Target: Polymerase beta nucleotidyltransferase domain-containing protein, from Bacteria.

Target sequence: MEPLDQAIEVIETALGTDRIRVERIILFGSRARGEEHSDSDWDLYVLVDRDLPFSHKRRLITLIKRELARRRIPNDVIIASLTRFEQFKDHPSHLAHAIAEEGIPVR

Starting binder, a nanobody, numbered sequentially from its first residue: QVQLVETGGGLVQPGGSLRLSCTASGFDFSSSIMTWYRQAPGKQRELVAVIFTDPSNTNYTDSVRGRFTISRDNTKNMVYLQMNSLKPEDTAVYYCNVKRPTSWGQGTQVTVSS

Backbone model:
Amino acid sequence: MEPLDQAIEVIETALGTDRIRVERIILFGSRARGEEHSDSDWDLYVLVDRDLPFSHKRRLITLIKRELARRRIPNDVIIASLTRFEQFKDHPSHLAHAIAEEGIPVR
Amino acid sequence: QVQLVETGGGLVQPGGSLRLSCTASGFDFSSSIMTWYRQAPGKQRELVAVIFTDPSNTNYTDSVRGRFTISRDNTKNMVYLQMNSLKPEDTAVYYCNVKRPTSWGQGTQVTVSS
Repeated sequence: MEPLDQAIEVIETALGTDRIRVERIILFGSRARGEEHSDSDWDLYVLVDRDLPFSHKRRLITLIKRELARRRIPNDVIIASLTRFEQFKDHPSHLAHAIAEEGIPVR
Repeated sequence: QVQLVETGGGLVQPGGSLRLSCTASGFDFSSSIMTWYRQAPGKQRELVAVIFTDPSNTNYTDSVRGRFTISRDNTKNMVYLQMNSLKPEDTAVYYCNVKRPTSWGQGTQVTVSS
């Protein structure tokens, strides 16, 4: 199974246990720009159905990163609400803008 | 062929305990995420607990957190669900599941009733 498919499975499982719906997953960074090498991170922007407190996001990201590290899948995972992404995607200094411009939907 | 067989269900009084077991075969168990689901009568199947390939890496739905413990034994290809402080709301058929390749067991009935 390809690293991207494994990462998606891990993300959806972790969030699904907390009954958080994954609306979209967007690949960004060097792999989205075609500038990657074999050990480049899988940079994944995970859009969910609600705002989550920072501590809740940190716990979920910890579960995800622990599993991906064991699988030796280098990664950076960001969780944000779809509503906030839509609000800020046209603001040039916001990360959501970069994701909207060069990100590739993978889920 | 992938096979998942759940055992350990039964009738128990509120506050009681049960331990469910899932015997797995036909796939690379130690490299697989394993989950327990349950389905109560008239309800959709819901995720209860997950154990990742690191056995210390687990997560639970809020209604069972602190009462249920998922574990695995990679030498025996077994997944367990220790269920303590059982409530009538825990009454359901419990299923063991693997996503890659997707497979379900036939389930084991847990009934919590006085």

The structures and effects described here are computed by a structural model; they are likely, but none has been verified by measurement.

## Candidate 1: K99N

Q: K99 lies in the binder's CDR3 loop. What happens when this long, positively charged side chain is swapped for a shorter, neutral one, K99N?

A: The modelled interaction gets stronger, and N99 joins the parent sequence. The contacts do not say why. K99 touches the target's E9 only lightly, and N99 does the same. Losing a positive charge beside an acidic residue would not be expected to help, so the gain is best accepted without a firm explanation.

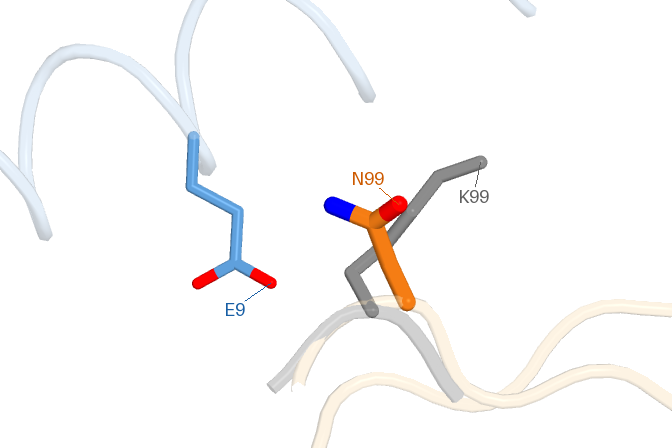
Close-up of K99N, with the target's E9 drawn; the old side chain is gray, the new one orange and the target's residues blue. Dashes in these pictures mark polar contacts in a single prediction; the description keeps to bonds found in a majority of the models.

## Candidate 2: I33K and N59I

Q: Two changes arrive together: I33K in CDR1 puts a charge where there was a greasy side chain, and N59I in CDR2 does the reverse to a polar one. How does the pair fare?

A: The modelled interaction gets much weaker, and the model no longer settles on a confident placement of the binder. The parent sequence keeps both residues. There, I33 rests against the target's E9 and V10, while N59 touches T17 and L63 and hydrogen-bonds to D18, R59 and the backbone of A14. Isoleucine's side chain cannot form hydrogen bonds, so those links would be lost, but whether that or the new lysine does the harm cannot be told from the pair.

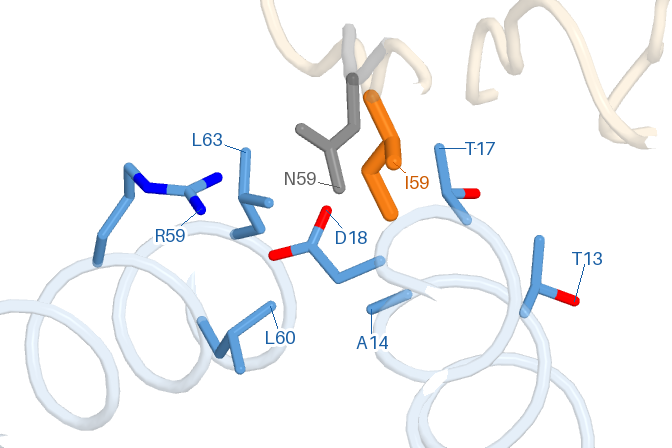
Close-up of N59I, laid onto the earlier design's pose, with the target's T13, A14, T17, D18, R59, L60 and L63 drawn.

## Candidate 3: I33V

Q: Valine is greasy like isoleucine, only slightly smaller. What does I33V do in CDR1?

A: It makes the modelled interaction much weaker, so I33 stays. The isoleucine sits against E9 and V10 of the target. V33 loses both and has only light contact with T13, E67 and R71. The shorter side chain probably fills the space less well, which would make size matter here as well as greasiness.

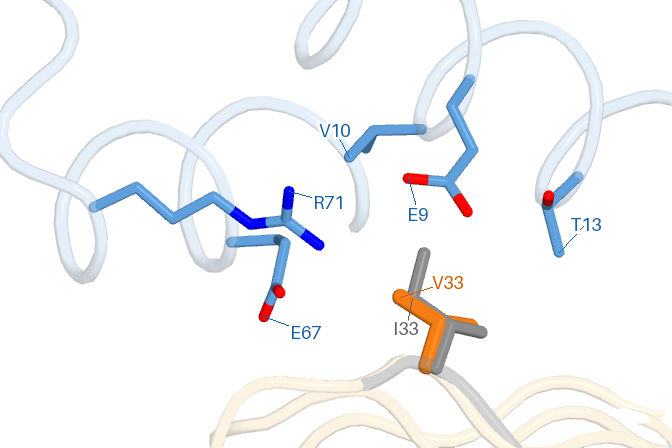
Close-up of I33V, with the target's E9, V10, T13, E67 and R71 drawn.

## Candidate 4: R100K

Q: R100, in CDR3, is replaced by the other long, positively charged residue. Does R100K change the outcome?

A: Hardly: the modelled interaction stays about as strong, and the parent sequence keeps R100. The arginine lies against the target's M1 and E9. K100 gives up M1 but holds E9, and nearby N99 gains a hydrogen bond to T13. The kept positive charge next to acidic E9 may be why so little changes.

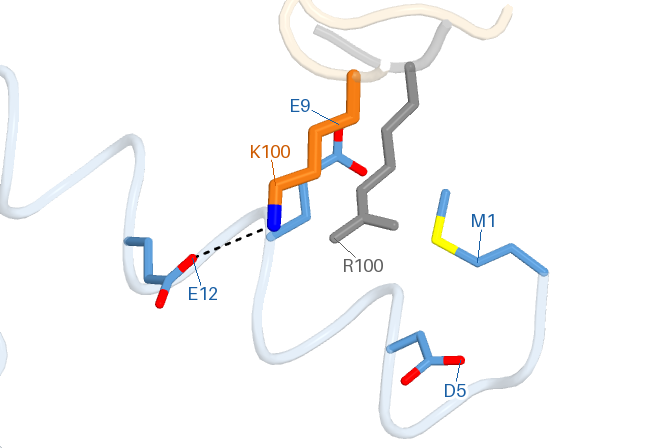
Close-up of R100K, with the target's M1, D5, E9 and E12 drawn.

## Candidate 5: F52K

Q: F52 is an aromatic residue in CDR2. What follows from giving this position a charged, flexible side chain, F52K?

A: The modelled interaction becomes much weaker, with no dependable placement of the binder, and F52 remains. The phenylalanine nestles among the target's V10, T13, A14 and E67. Lysine could in principle pair with E67, but its charge is probably a poor match for the greasy V10 and A14.

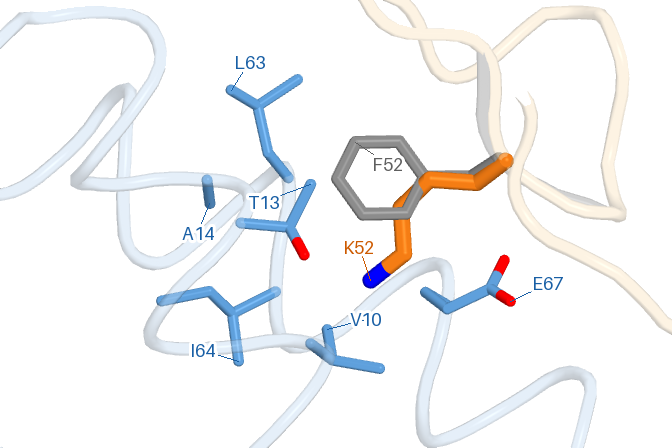
Close-up of F52K, laid onto the earlier design's pose, with the target's V10, T13, A14, L63, I64 and E67 drawn.

## Candidate 6: N99V and T102N

Q: Two CDR3 changes are made at once, N99V and T102N. Where does the pair leave the binder?

A: About where it was: the modelled strength barely moves, and neither change is carried forward. V99 makes fuller contact with the target's E9 than N99 does, but R100 lets go of that same residue. Position 102 has no steady contact with the target before or after. One contact is probably just traded for another.

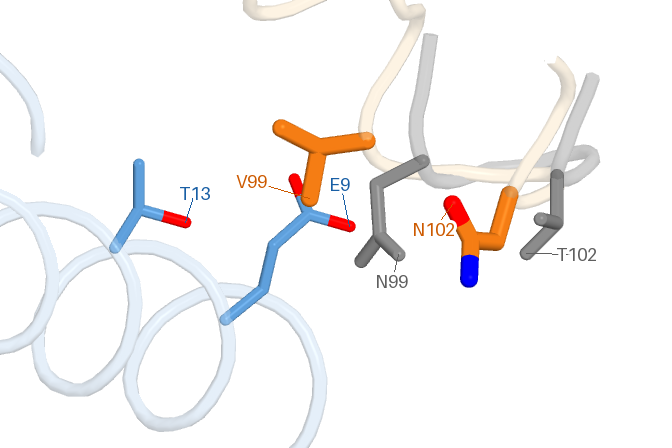
Close-up of N99V and T102N, with the target's E9 and T13 drawn.

## Candidate 7: N57L

Q: In CDR2, a polar asparagine gives way to a greasy leucine of similar size. What is the effect of N57L?

A: The modelled interaction gets stronger, and L57 enters the parent sequence. N57's side chain hydrogen-bonds to the backbone of the target's L63 and touches L63 and R66. L57 gives up the hydrogen bond, keeps both contacts and adds E67. Greasy leucine against greasy L63 is a plausible source of the gain. The surroundings shift too: I33 reaches T13, and the backbone of Q44 hydrogen-bonds to R19, while L47 trades T17 for G16, V50 loses T17 and F52 loses T13.

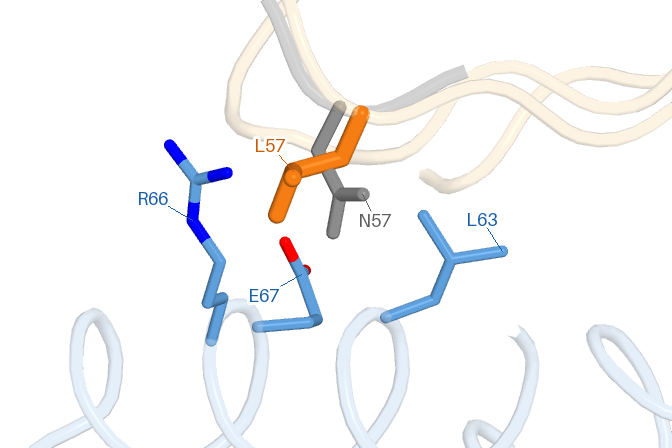
Close-up of N57L, with the target's L63, R66 and E67 drawn.

## Candidate 8: F52Y and R100W

Q: F52Y adds a hydroxyl to the CDR2 aromatic, and R100W puts a large aromatic in CDR3. What do they do together?

A: They leave the modelled interaction weaker, so F52 and R100 stay. Y52 exchanges V10 of the target for T13 and L63, keeps E67, and its side chain hydrogen-bonds to the backbone of A14. W100 keeps M1 but loses E9. Tryptophan lacks arginine's charge, though the pair alone cannot show which change costs more.

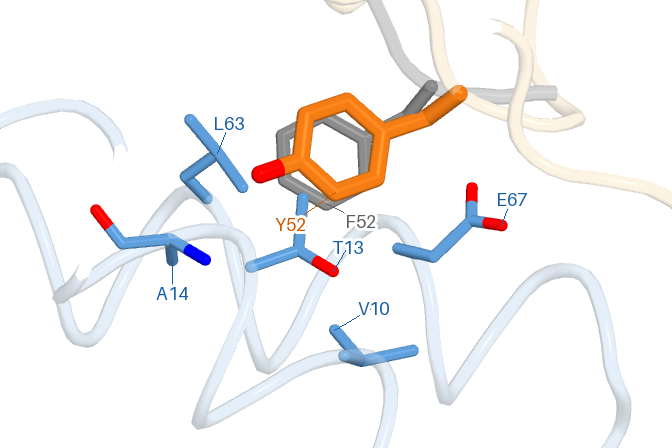
Close-up of F52Y, with the target's V10, T13, A14, L63 and E67 drawn.

## Candidate 9: S56D and L57Y

Q: Two neighbors in CDR2 change together: S56D adds a negative charge, and L57Y brings in a bulky aromatic with a hydroxyl. How does the binder respond?

A: The modelled interaction weakens greatly, and the binder's placement becomes uncertain. S56 and L57 are kept. S56 only grazes the target's R66, whereas L57 lies against L63, R66 and E67. An aspartate near R66 should not be unwelcome on charge grounds, so tyrosine's bulk is a reasonable suspect, but the pair leaves this open.

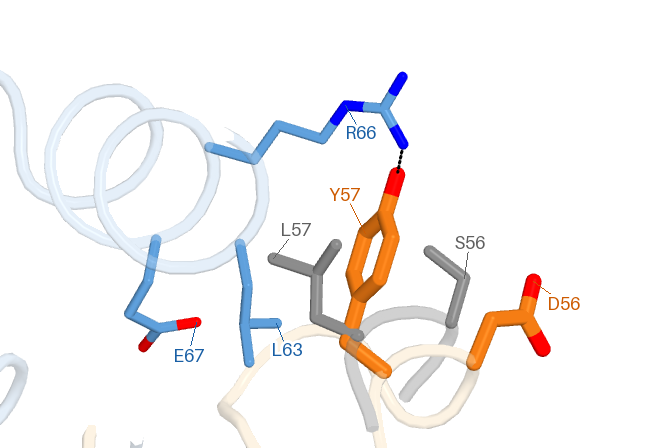
Close-up of S56D and L57Y, with the target's L63, R66 and E67 drawn.

## Candidate 10: D54R

Q: What if the negative charge of D54, in CDR2, is turned into a positive one, D54R?

A: The modelled interaction becomes much weaker, with no trustworthy placement left, and D54 stays. The aspartate sits against the target's R70, a pairing of opposite charges. Arginine there would set like against like, and that repulsion is the probable reason.

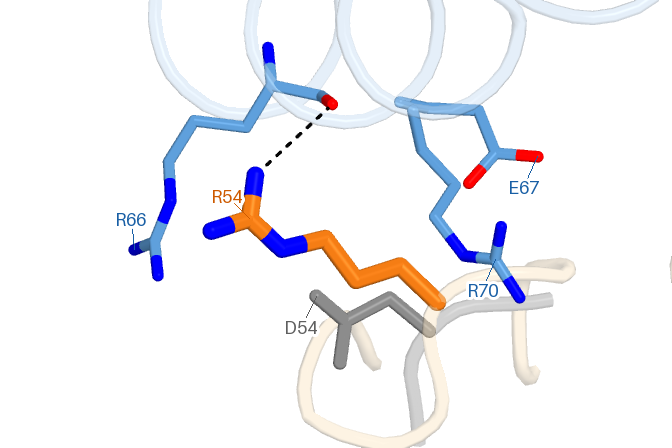
Close-up of D54R, with the target's R66, E67 and R70 drawn.

## Candidate 11: L57F

Q: Phenylalanine is greasy, like leucine, but larger and aromatic. Can it serve at position 57, as L57F?

A: Not in this model: the interaction gets much weaker and the binder is no longer placed with confidence, so L57 is kept. Leucine touches the target's L63, R66 and E67. As phenylalanine is also greasy, its larger, flat ring is the likelier problem.

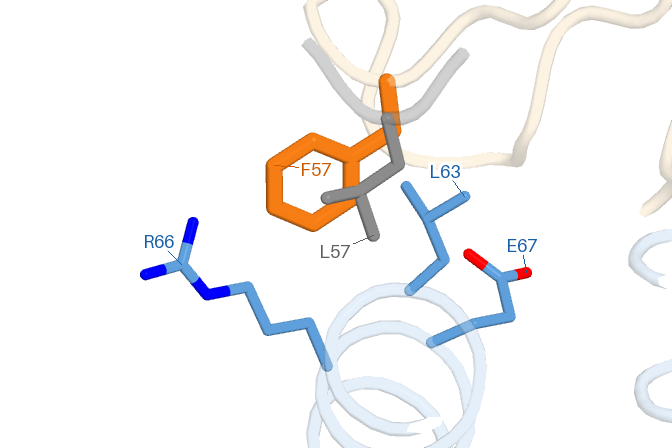
Close-up of L57F, with the target's L63, R66 and E67 drawn.

## Candidate 12: L57N and N99V

Q: L57N restores the starting residue in CDR2, while N99V changes CDR3 again. What is the combined result?

A: The modelled interaction gets weaker, and the parent sequence is unchanged. N57 regains its side chain's hydrogen bond to the backbone of the target's L63 but loses E67. V99 settles more fully against E9. Elsewhere, I33 loses T13 and the backbone of Q44 loses its link to R19. The earlier gain from N57L suggests that giving up the greasy leucine is the costly part, although the changes are not separated here.

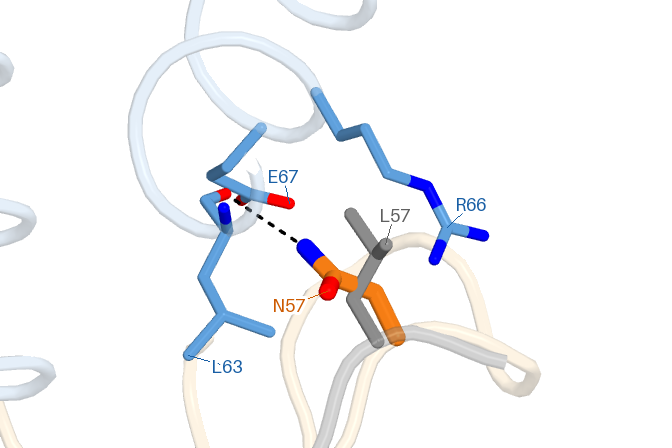
Close-up of L57N, with the target's L63, R66 and E67 drawn.

## Candidate 13: F52Y

Q: Here F52Y is tried without any other change. What does the added hydroxyl do by itself?

A: The modelled strength stays about the same, and F52 remains. Y52 again loses V10 of the target, gains T13 and L63, and hydrogen-bonds through its side chain to the backbone of A14. New polar contact probably offsets the lost greasy one. The earlier weakening with R100W therefore points to the tryptophan, or to the pairing, rather than to tyrosine alone.

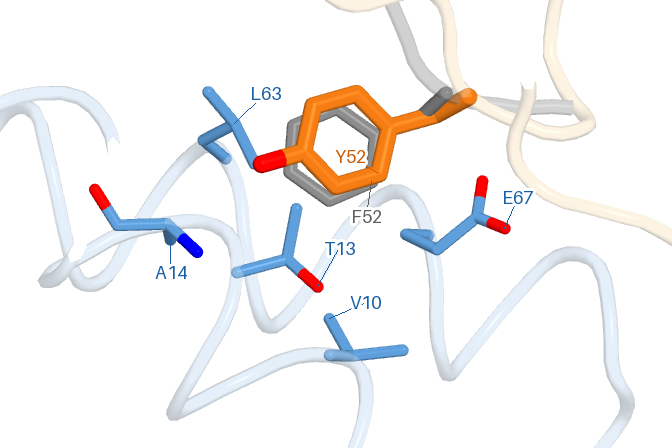
Close-up of F52Y, with the target's V10, T13, A14, L63 and E67 drawn.

## Candidate 14: F52M and N59T

Q: Two CDR2 positions change: F52M swaps an aromatic for a flexible, greasy chain, and N59T installs a smaller polar residue. What comes of it?

A: The modelled interaction gets stronger, and both changes join the parent sequence. M52 keeps V10, A14 and E67 of the target and adds L63, a good match for a greasy side chain. T59 keeps L63 but drops N59's contact with T17 and its hydrogen bonds to A14, T17 and R59. Nearby, D62 forms a salt bridge with R59, and the backbone of R45 hydrogen-bonds to R19. The credit belongs to the pair, since neither change is tested alone.

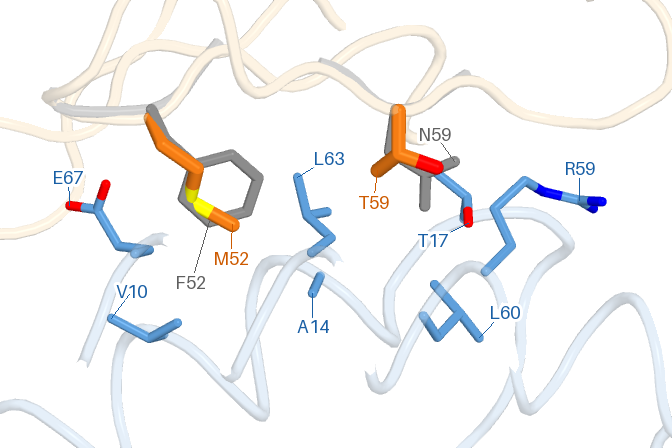
Close-up of F52M and N59T, with the target's V10, A14, T17, R59, L60, L63 and E67 drawn.

## Candidate 15: R100S

Q: R100S trims a long, charged CDR3 side chain to a small, neutral one. How much does it matter?

A: Very little: the modelled interaction holds about level, and R100 is retained. Serine loses the target's M1 and only brushes E9, and the backbone of R45 loses its hydrogen bond to R19. Arginine's contacts at this edge seem to add little to the predicted strength.

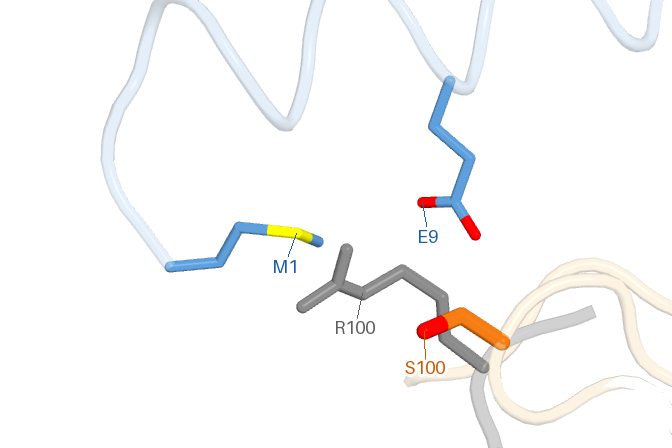
Close-up of R100S, with the target's M1 and E9 drawn.

## Candidate 16: M52K

Q: Lysine is about as long and flexible as methionine, but charged. What does M52K do?

A: It weakens the modelled interaction greatly and leaves no confident placement, so M52 stays. Methionine lies against V10, A14, L63 and E67 of the target. With length nearly matched, the charge is the likely fault, in line with F52K.

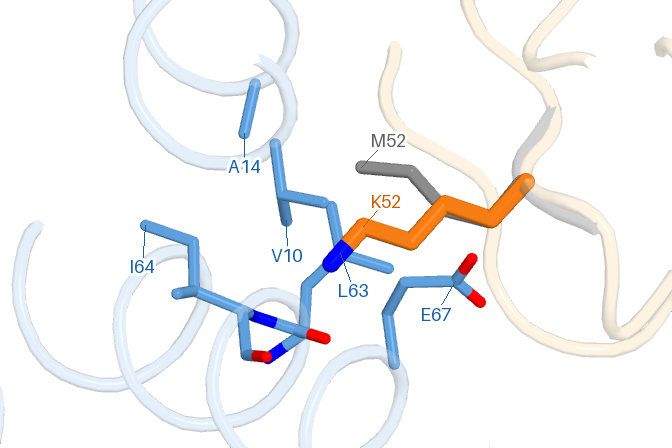
Close-up of M52K, laid onto the earlier design's pose, with the target's V10, A14, L63, I64 and E67 drawn.

## Candidate 17: D54S and R100T

Q: D54S and R100T each replace a charged residue with a small, neutral one. What is their joint effect?

A: A much weaker modelled interaction; D54 and R100 both stay. D54 touches the target's R70 and hydrogen-bonds to E67 through its backbone, whereas S54 has only faint contact with either. T100 keeps M1 and hydrogen-bonds to E9. Because R100S changes little, the loss of D54's negative charge near R70 is the likelier cause, though not a proven one.

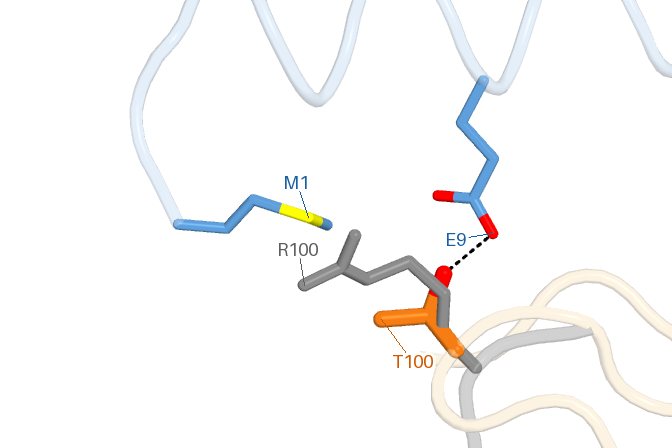
Close-up of R100T, with the target's M1 and E9 drawn.

## Candidate 18: N99V

Q: N99V now appears alone. Does a greasy side chain help at this CDR3 position?

A: It makes almost no difference to the modelled strength, and N99 is kept. V99 makes fuller contact with the target's E9, and R100 now forms a salt bridge with that residue instead of lying against it. A greasy side chain has little to gain beside a charged one, which may be why the extra contact brings no benefit.

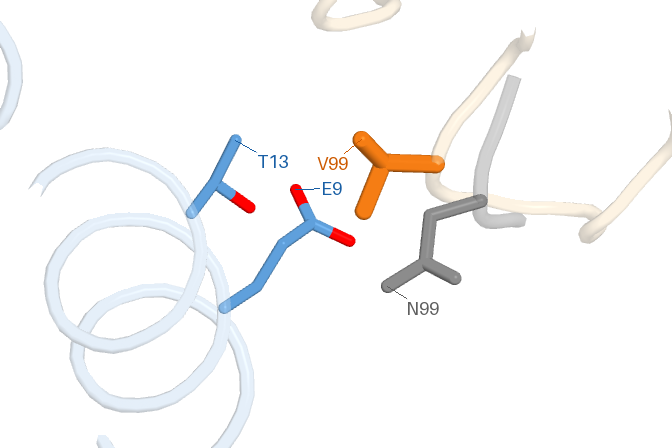
Close-up of N99V, with the target's E9 and T13 drawn.

## Candidate 19: D54N and N99W

Q: D54N removes a charge while nearly keeping the shape, and N99W adds a large aromatic in CDR3. Where does this lead?

A: To a much weaker modelled interaction, so neither change is adopted. The contacts do not explain it: N54 keeps D54's touch on the target's R70 and its backbone hydrogen bond to E67, and W99 gains E9, E12 and T13. The missing negative charge opposite R70 may matter, but tryptophan's bulk could also be to blame.

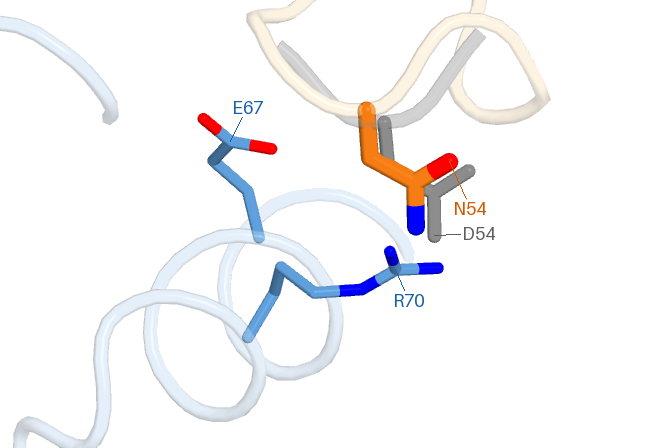
Close-up of D54N, with the target's E67 and R70 drawn.

## The best design

The best design carries K99N, N57L, F52M and N59T, and its modelled interaction is much stronger than that of the starting binder.

Final binder sequence: QVQLVETGGGLVQPGGSLRLSCTASGFDFSSSIMTWYRQAPGKQRELVAVIMTDPSLTTYTDSVRGRFTISRDNTKNMVYLQMNSLKPEDTAVYYCNVNRPTSWGQGTQVTVSS

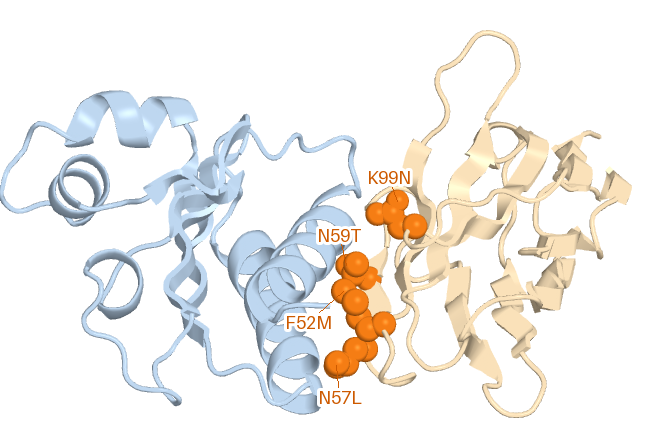
The whole final complex, with the target pale blue, the binder pale orange and the side chains that differ from the start shown as orange spheres.

## What this target wants from a binder

Q: Which positions carry the interface, and what does each need?

A: The predictions favor a greasy CDR1 and CDR2 surface against the target's V10, A14 and L63, with a negative charge beside R70. Position 33 favors isoleucine; even valine is predicted to cost a lot. Position 52 favors an uncharged side chain: phenylalanine and tyrosine come out about level, methionine arrives with a gain shared with N59T, and lysine fails twice. Position 57 favors leucine over asparagine, while phenylalanine fares badly alone and tyrosine does so alongside S56D.

Position 54 favors aspartate. Arginine is clearly unfavorable, and serine and asparagine also appear in much weaker candidates, each with a second change. At position 59, threonine is acceptable in the best design, so asparagine's wider set of hydrogen bonds does not seem essential.

CDR3 is more tolerant. At position 100, lysine and serine match arginine, while tryptophan is doubtful. At position 99, asparagine improves on lysine and valine adds nothing; tryptophan is a risk not tested alone. What to avoid, then, is charge at position 52, an oversized side chain at 57, and loss of the negative charge at 54. More contacts alone do not guarantee a stronger prediction.